Target, Nhp2 from Enterocytozoonidae: MIKIAENIANETTSKRILKEVLKKGEGLISGIKPVVKNIISYGDIKEEKFYKNEKDEELSKPIVVFDGNTEPMDLITHIPILCQRNEIKYFFVNDKKWIANKTCVFLKNIEVEKYNKIIKDL

Starting binder: GAQELLEEADRKLEELERKAERGEVSWDDIRALIRIFIRYAKEKGVSPYNWPEHLEEESKKNEEVREQKRRLDRLLDKLMKAQ

Here is the predicted structure of the unmutated complex.
């Protein structure tokens, strides 16, 4: 089965994303290089057995969110494949306002219930 | 068309593999290769944002694409370890 789908967040999902972005405040992980670094760090930890047990109950996998209007698009095109390789969900928003006017953000440690609501609309 | 893009990707992969032997591959190099795969996705009517999923699906039914995806994964492994 061929899956050809856009990962563009609708307004409801975008609002949920913004709530998580605002919760991070000054601790928001944003920008191309910091997002790439965090994807790689997550991938390393995910492969180590002892780390998986400490945070499963209350904390989610990370989510990466991009401004779908990024110009030039080339700035972010390598990040989706990194997410895919590390089993990280990713979305594009139709306006950077939904991610605090950043090009991209890395959202980690989301409450599982909130995470499930965000990824449900995929 | 689509076959010409796969030939272009093959040439770029050869270039990047040689650079990788010298430890010289960069994210800019990877993005240049990705640009070709994005054009390949667009030729098949797929959104550029979904290029990784497209490449994965094509690799299941096209041996040339499967090999190119393997080569890309190898380059990415090398670059990610260098970070």
């Amino acid at each position: 089965m061929i899956k050809i789908a856009e990962n563009i967040a609708n307004e409801t999902t975008s609002k949920r994303i913004l709530k998580e972005v605002l919760k991070k405040g000054e601790g928001l992980i944003s920008g191309i290089k910091p997002v790439v670094k965090n994807i790689i760090s997550y991938g390393d930890i995910k492969e180590e057995k002892f780390y998986k047990n400490e945070k499963d109950e209350e904390l989610s996998k990370p989510i990466v969110v991009f401004d779908g209007n990024t110009e030039p698009m080339d700035l972010i095109t390598h990040i989706p494949i990194l997410c895919q390789r590390n089993e990280i969900k990713y979305f594009f928003v139709n306006d950077k306002k939904w991610i605090a006017n950043k090009t991209c953000v890395f959202l980690k440690n989301i409450e599982v219930e909130k995470y499930n609501k965000i990824i449900k609309d995929l | 068309g689509a076959q010409e893009l796969l030939e272009e990707a093959d040439r770029k992969l050869e270039e990047l593999e040689r650079k990788a032997e010298r430890g010289e591959v960069s994210w800019d190099d990877i993005r240049a290769l990705i640009r070709i795969f994005i054009r390949y996705a667009k030729e098949k009517g797929v959104s550029p944002y979904n290029w990784p999923e497209h490449l994965e699906e094509e690799s299941k039914k096209n041996e040339e694409v499967r090999e190119q995806k393997r080569r890309l994964d190898r380059l990415l492994d090398k670059l990610m370890k260098a970070q």

Every structure and binding outcome here is a computational prediction, and none has been measured experimentally.

## Variant 1: positions 50 and 76

The starting binder, our first reference, is changed by p.Asn50His and p.Leu76Phe. Its loop residue Asn50 hydrogen-bonds to the backbone of target Ala5, while Leu76, in helix 4, rests against target Ile81 and Arg85. What follows for predicted binding is severe impairment.

The variant cannot be placed reliably on the target. Both mutations introduce rings that might crowd their sites, but this pair can't tell us which matters.

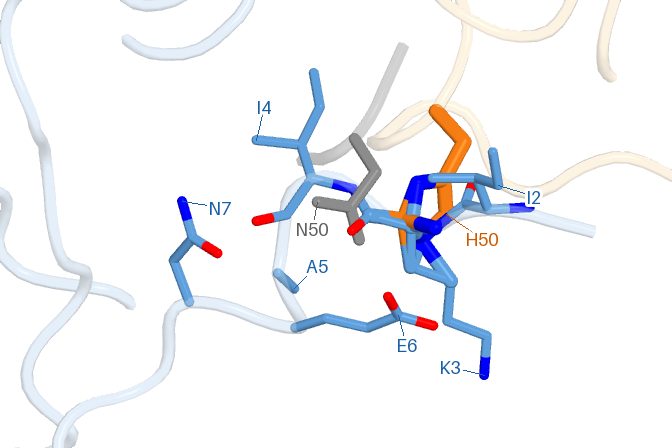
p.Asn50His near target Ile4, Ala5 and Asn7, with the old side chain gray, the new one orange and target residues blue. Throughout, dashed lines are the polar contacts of just the one model drawn; some don't hold up in repeat predictions, and the text doesn't count them.

## Variant 2: positions 73 and 76

Next, p.Asp73Thr accompanies p.Leu76Phe in helix 4. Binder Asp73 forms a salt bridge with target Arg85, which Leu76 also touches. This variant loses much of its predicted affinity.

Again, no trustworthy binding mode emerges. Threonine cannot supply aspartate's charge, but suspicion also falls on Phe76, which both variants so far share.

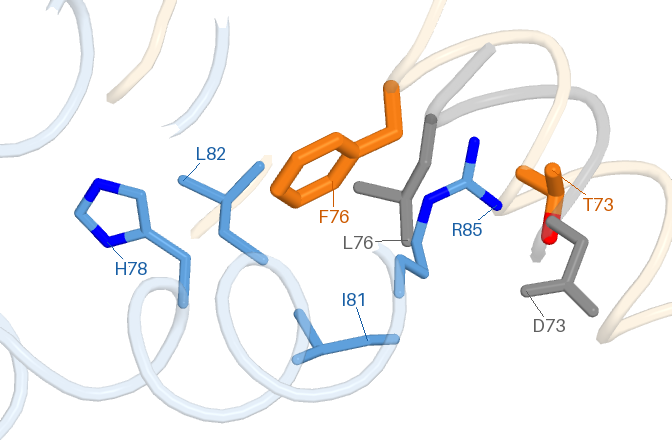
p.Asp73Thr and p.Leu76Phe beside target His78, Ile81, Leu82 and Arg85.

## Variant 3: positions 31 and 50

Consider p.Arg31Trp with p.Asn50Gln. Binder Arg31, in helix 2, hydrogen-bonds to target His78 and the Asp74 backbone, and Asn50 to the target's Ala5 backbone. Relative to the reference, predicted affinity is sharply lowered.

The arrangement of the complex becomes uncertain. Tryptophan probably can't reproduce arginine's flexible reach and hydrogen bonding, and glutamine carries its amide one carbon farther out than asparagine. Either could be responsible.

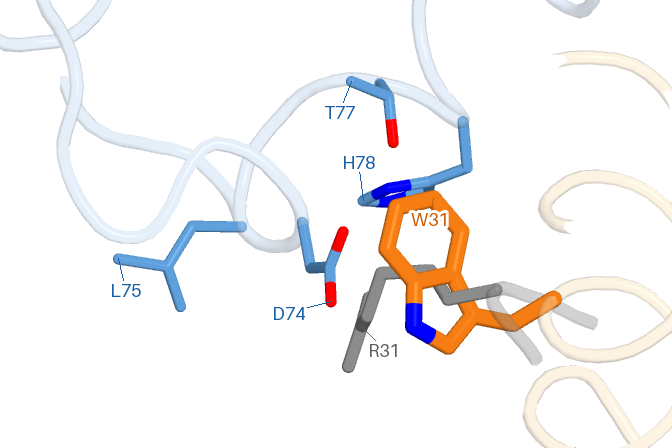
p.Arg31Trp with target Asp74, Leu75, Thr77 and His78.

## Variant 4: positions 34 and 53

The variant with p.Ile34Val and p.Glu53Arg is built from the reference, where Ile34 in helix 2 touches target Thr77 and His78, and Glu53 in helix 3 hydrogen-bonds to target Tyr90. It is predicted to bind about as strongly, so the reference stands.

The shorter Val34 reaches only Thr77. Arg53 trades Tyr90 for a salt bridge with target Glu6, a hydrogen bond to Asn7 and a backbone hydrogen bond to Gln84. Elsewhere, binder Asn50 loses its bond to target Ala5, Glu57 leaves Ile2, and Met80 leaves Leu82. The gains and losses may simply cancel.

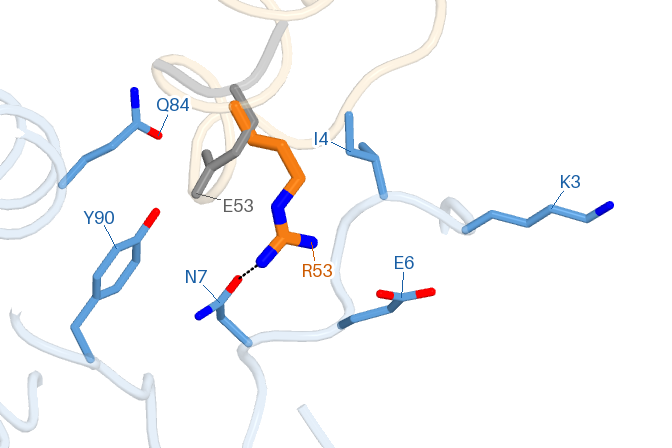
p.Glu53Arg among target Glu6, Asn7, Gln84 and Tyr90.

## Variant 5: positions 35 and 77

Two binder salt bridges are involved in p.Arg35Leu and p.Asp77Glu: Arg35 in helix 2 pairs with target Asp74, and Asp77 in helix 4 with target Arg85. Here's what the mutations do: they lower predicted affinity.

Leu35 still touches Asp74 but has no charge to offer, and Glu77 only grazes Arg85. Binder Val46 and Glu57 also lose target Ile4 and Ile2, respectively. The missing salt bridges are the likely cause, and position 77 shows that keeping a charge needn't preserve its pairing.

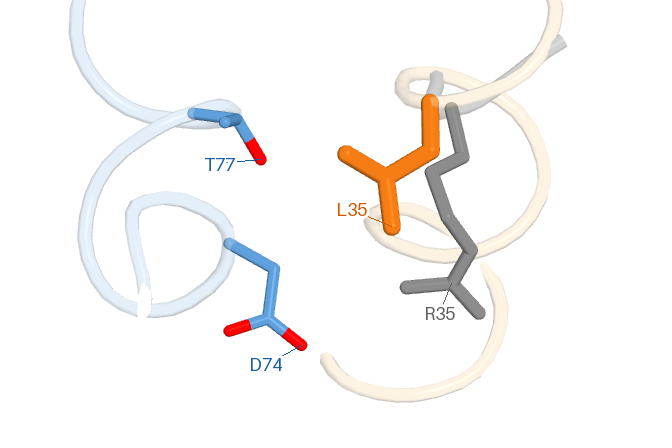
p.Arg35Leu next to target Asp74 and Thr77.

## Variant 6: positions 73 and 77

Swap in p.Asp73Trp and p.Asp77Trp, replacing the helix 4 aspartates that pair with target Arg85, and the binder ends up far weaker in the prediction.

It has no dependable placement. Large neutral rings now stand where carboxylates met the arginine, so lost attraction and crowding are both plausible.

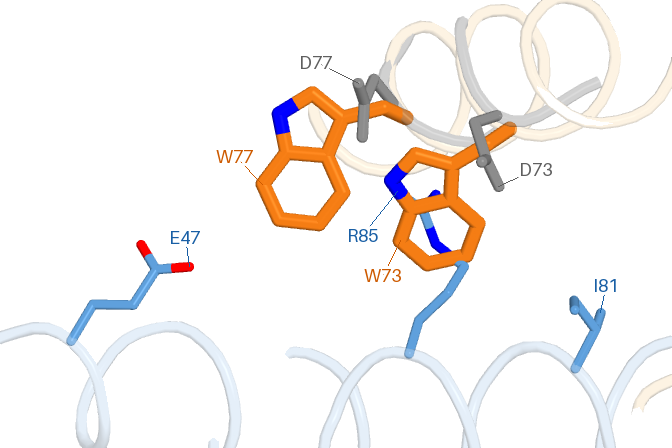
p.Asp73Trp and p.Asp77Trp, overlaid on the reference pose, near target Glu47, Ile81 and Arg85.

## Variant 7: positions 54 and 56

The binder is changed by p.His54Phe and p.Glu56Arg, both in helix 3. His54 has no consistent contact with the target, and Glu56 just brushes target Gln84. What follows for predicted binding is enhancement, and this becomes the reference.

Phe54 settles against target Ile4, which binder Glu57 now touches too, and Arg56 lies against Gln84. A nonpolar ring suits isoleucine, and arginine's length may help it reach the glutamine. Both positions seem to add useful surface, though their shares can't be separated.

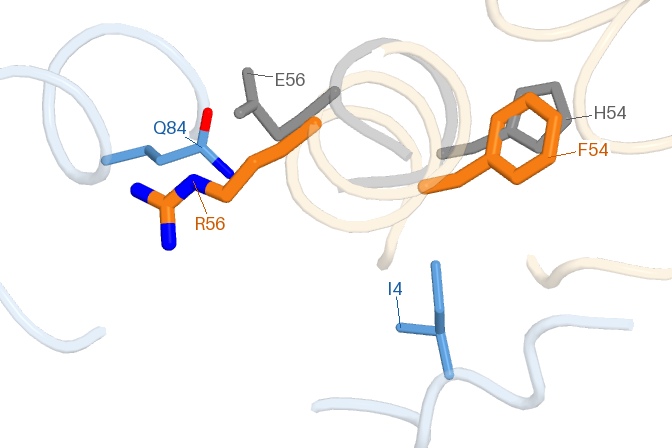
p.His54Phe and p.Glu56Arg with target Ile4 and Gln84.

## Variant 8: positions 27 and 80

Binder Trp27, in helix 2, covers target His78 and Leu82, while Met80, in helix 4, touches target Ile40. The variant with p.Trp27Phe and p.Met80Glu loses a great deal of predicted affinity.

Its position on the target is unresolved. The smaller ring may cover too little surface, and glutamate brings charge near a nonpolar residue, but this pair alone convicts neither.

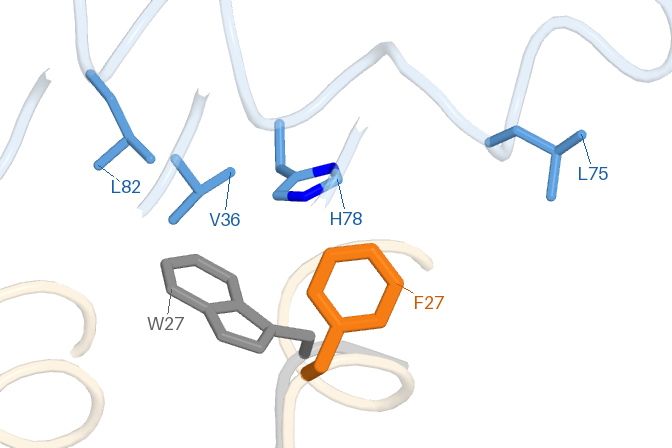
p.Trp27Phe, overlaid on the reference pose, with target Val36, Leu75, His78 and Leu82.

## Variant 9: positions 76 and 80

Consider p.Leu76Gln and p.Met80Asp. Binder Leu76 meets target Ile81 and Arg85, and Met80 meets target Ile40. Relative to the reference, computed affinity is greatly lowered.

No convincing complex is obtained. Both nonpolar contacts on helix 4 turn polar at once, which probably suits the target's isoleucines poorly. Aspartate also has little hydrocarbon to put against Ile40.

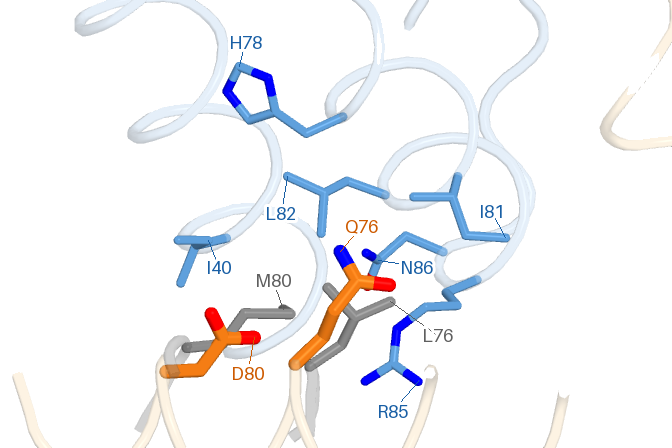
p.Leu76Gln and p.Met80Asp, overlaid on the reference pose, near target Ile40, Ile81, Leu82 and Arg85.

## Variant 10: position 76

The p.Leu76Phe variant is built from the reference, changing only the binder leucine that lies against target Ile81 and Arg85. It is predicted to be much the weaker binder.

This mutation alone is enough to leave the binding mode uncertain. Phenylalanine is still hydrophobic, so size or shape is the likely problem. It could also account for variants 1 and 2, which therefore say little about His50 or Thr73.

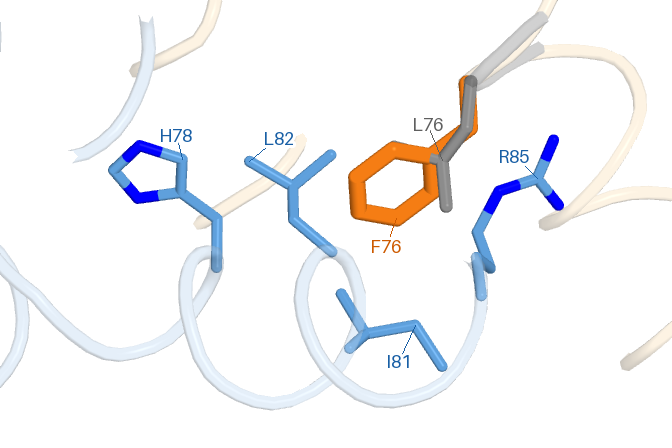
p.Leu76Phe among target His78, Ile81, Leu82 and Arg85.

## Variant 11: position 52

Binder Pro52, early in helix 3, touches target Pro80, Ile81 and Gln84, and its backbone hydrogen-bonds to Gln84. Here's what p.Pro52Ala does: it raises predicted affinity, giving a new reference.

Ala52 keeps Pro80, Ile81 and the hydrogen bond, but otherwise draws away from Gln84. Binder Arg31 no longer leans on target Asp74, nor Glu57 on Ile4. These contacts don't explain the gain; perhaps removing proline's ring lets the helix sit more comfortably.

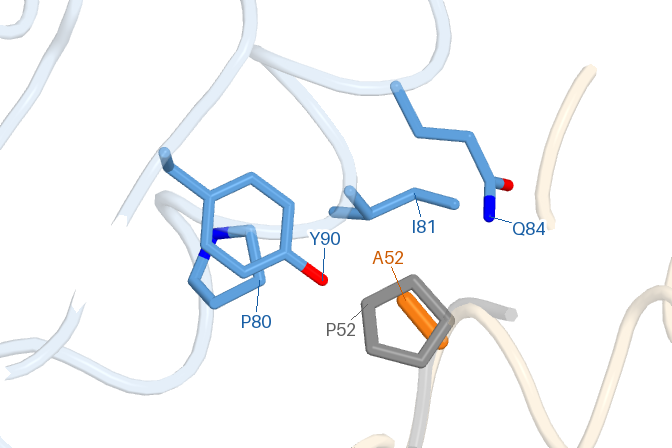
p.Pro52Ala beside target Pro80, Ile81, Gln84 and Tyr90.

## Variant 12: positions 53 and 77

Binder Glu53 touches target Ile4 and hydrogen-bonds to Tyr90, while Asp77 pairs with target Arg85. Swap in p.Glu53Leu and p.Asp77Ser, and the binder ends up far weaker by prediction.

The complex is too uncertain to read contacts from. Leucine's side chain cannot hydrogen-bond, unlike the arginine tolerated in variant 4, and serine cannot form a salt bridge. Either loss could matter.

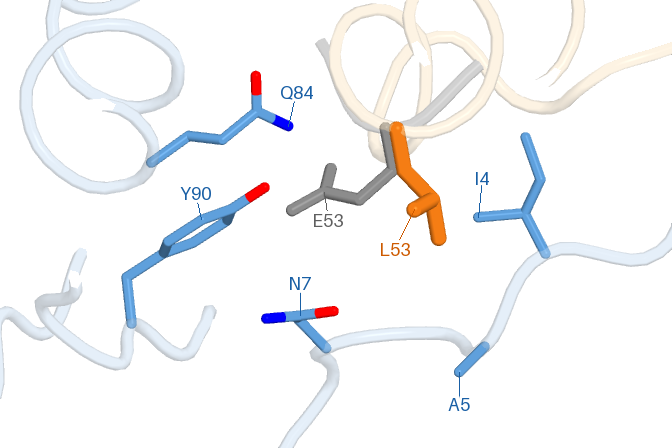
p.Glu53Leu, overlaid on the reference pose, near target Ile4, Asn7, Gln84 and Tyr90.

## Variant 13: position 49

The binder is changed by p.Tyr49Leu. This loop tyrosine touches target Gly68, Met73 and Phe92, and hydrogen-bonds to the Gly68 backbone. What follows for predicted binding is essentially no net effect, and Tyr49 stays.

Leu49 retains only Phe92. That suggests nonpolar contact with this ring is enough here, and that the hydrogen bond adds less than it appears to.

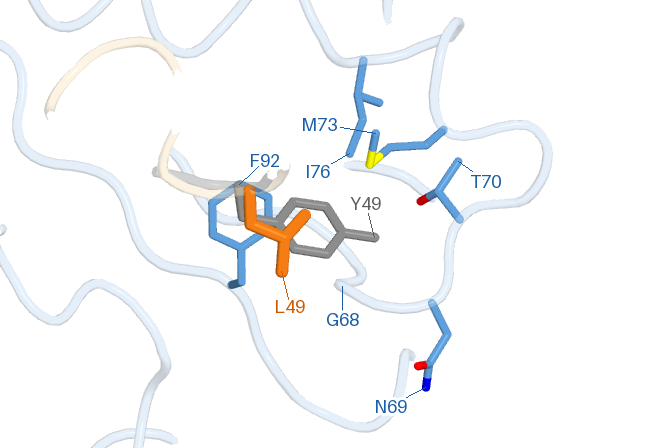
p.Tyr49Leu with target Gly68, Met73 and Phe92.

## Variant 14: positions 34 and 38

On binder helix 2, Ile34 touches target Thr77 and His78, and Ile38 touches Thr77. The variant carrying p.Ile34Tyr and p.Ile38Val suffers a large loss of predicted affinity.

It finds no credible fit. Since valine was tolerated at 34, tyrosine may simply be too big there, although shortening residue 38 could contribute.

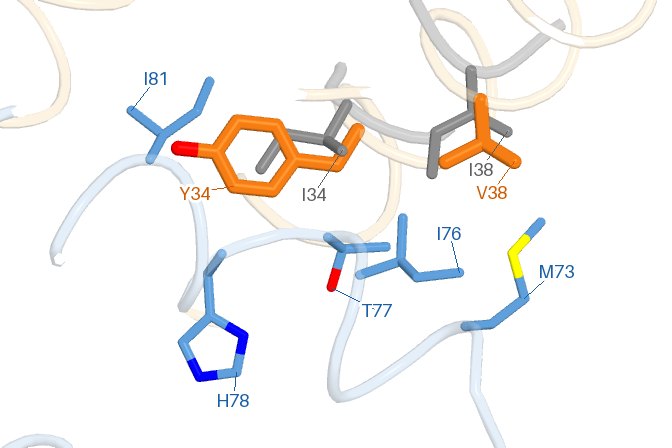
p.Ile34Tyr and p.Ile38Val near target Met73, Thr77, His78 and Ile81.

## Variant 15: positions 34 and 80

Consider p.Ile34Val with p.Met80Glu. Binder Ile34 sits against target Thr77 and His78, and Met80 against target Ile40. Relative to the reference, predicted affinity is raised, and both mutations carry forward.

Val34 touches only Thr77, while binder Trp27 gains target Val36. Glu80 keeps Ile40 and adds a salt bridge to target Arg85, apparently being long enough to serve both. That bridge is an appealing explanation, but neither mutation is tested alone. Since Glu80 is acceptable here, p.Trp27Phe becomes the likelier culprit in variant 8.

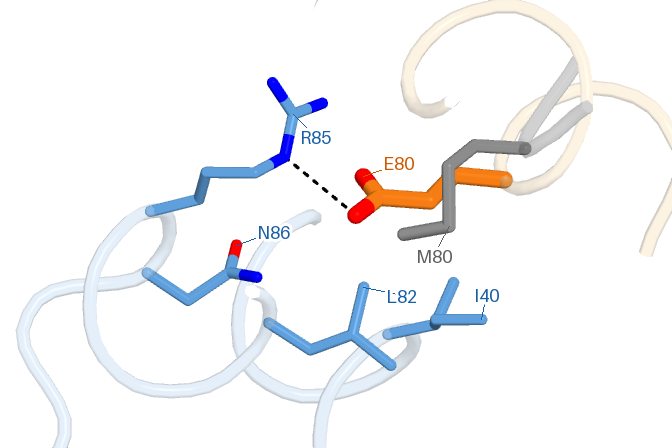
p.Met80Glu with target Ile40, Leu82, Arg85 and Asn86.

## Variant 16: positions 48 and 61

The variant with p.Pro48Ile and p.Lys61Glu is built from the reference, whose loop residue Pro48 touches target Met73 and whose Lys61, in helix 3, touches target Ile2. It is the stronger predicted binder and takes over as the reference.

Ile48 spans target Met73 and Thr77, while Glu61 makes no lasting target contact. Binder Val34 reaches target His78, and Asn50 and Glu53 both gain hydrogen bonds to target Asn7. Broader nonpolar contact and a resettled loop plausibly help, though Glu61 could contribute indirectly.

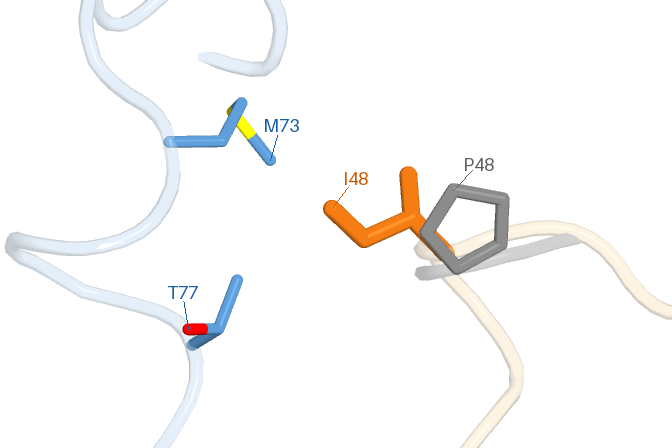
p.Pro48Ile beside target Met73 and Thr77.

## Variant 17: positions 30 and 53

Binder Ile30, in helix 2, only skims target His78. Glu53 rests on target Ile4 and Tyr90 and hydrogen-bonds to Asn7 and Tyr90. Here's what p.Ile30Val and p.Glu53Asp do: they leave predicted affinity about unchanged, so neither is kept.

Val30 remains marginal. Asp53 gives up the close fit against Ile4 and Tyr90, but keeps the hydrogen bonds and adds one to target Gln84. This polar patch seems to accept different side-chain lengths.

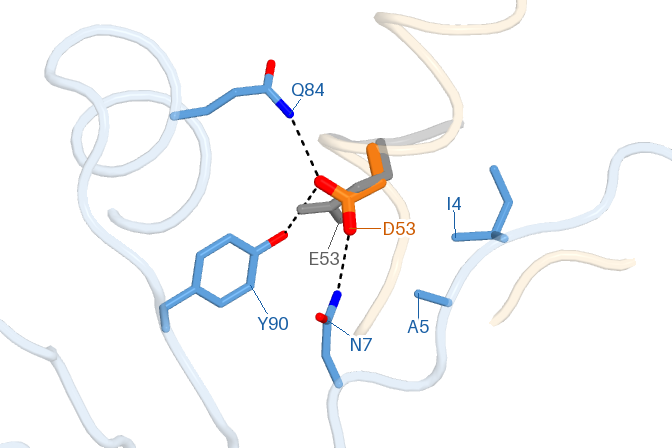
p.Glu53Asp among target Ile4, Asn7, Gln84 and Tyr90.

## What the predictions favor

The best design is variant 16, which has a confidently modelled interface and is predicted to bind far better than the start. It carries p.Ile34Val, p.Pro48Ile, p.Pro52Ala, p.His54Phe, p.Glu56Arg, p.Lys61Glu and p.Met80Glu.

Final binder: GAQELLEEADRKLEELERKAERGEVSWDDIRALVRIFIRYAKEKGVSIYNWAEFLREESKENEEVREQKRRLDRLLDKLEKAQ

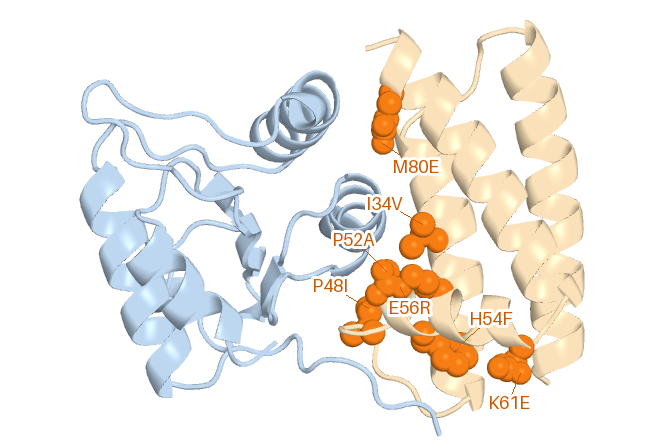
The final complex, with the target pale blue, the binder pale orange and side chains that differ from the start as orange spheres.

Along the target's helical surface, the predictions favor well-fitted nonpolar side chains on the binder: Trp27 over Val36, His78 and Leu82; modest aliphatic residues at 34, 38 and 48 around Thr77; and Trp51, a small Ala52 and Leu76 against Ile81.

They also favor complementary charges. Target Arg85 draws binder Asp73, Asp77 and Glu80, while target Asp74 pairs with binder Arg35. Binder Arg31 adds a hydrogen bond to target His78.

Toward the target's N-terminus, the favored binder offers Phe54 to Ile4 and hydrogen-bonding side chains at 50 and 53 to Asn7, with Arg56 resting on Gln84. Position 53 tolerates glutamate, aspartate or arginine, and position 49 can meet target Phe92 with tyrosine or leucine.

The clearest thing to avoid is phenylalanine at binder position 76. With less certainty, because these mutations come in pairs, the predictions also disfavor a polar residue at 76, shrinking Trp27, bulky rings at 31 or 34, and giving up the salt bridges to target Asp74 and Arg85.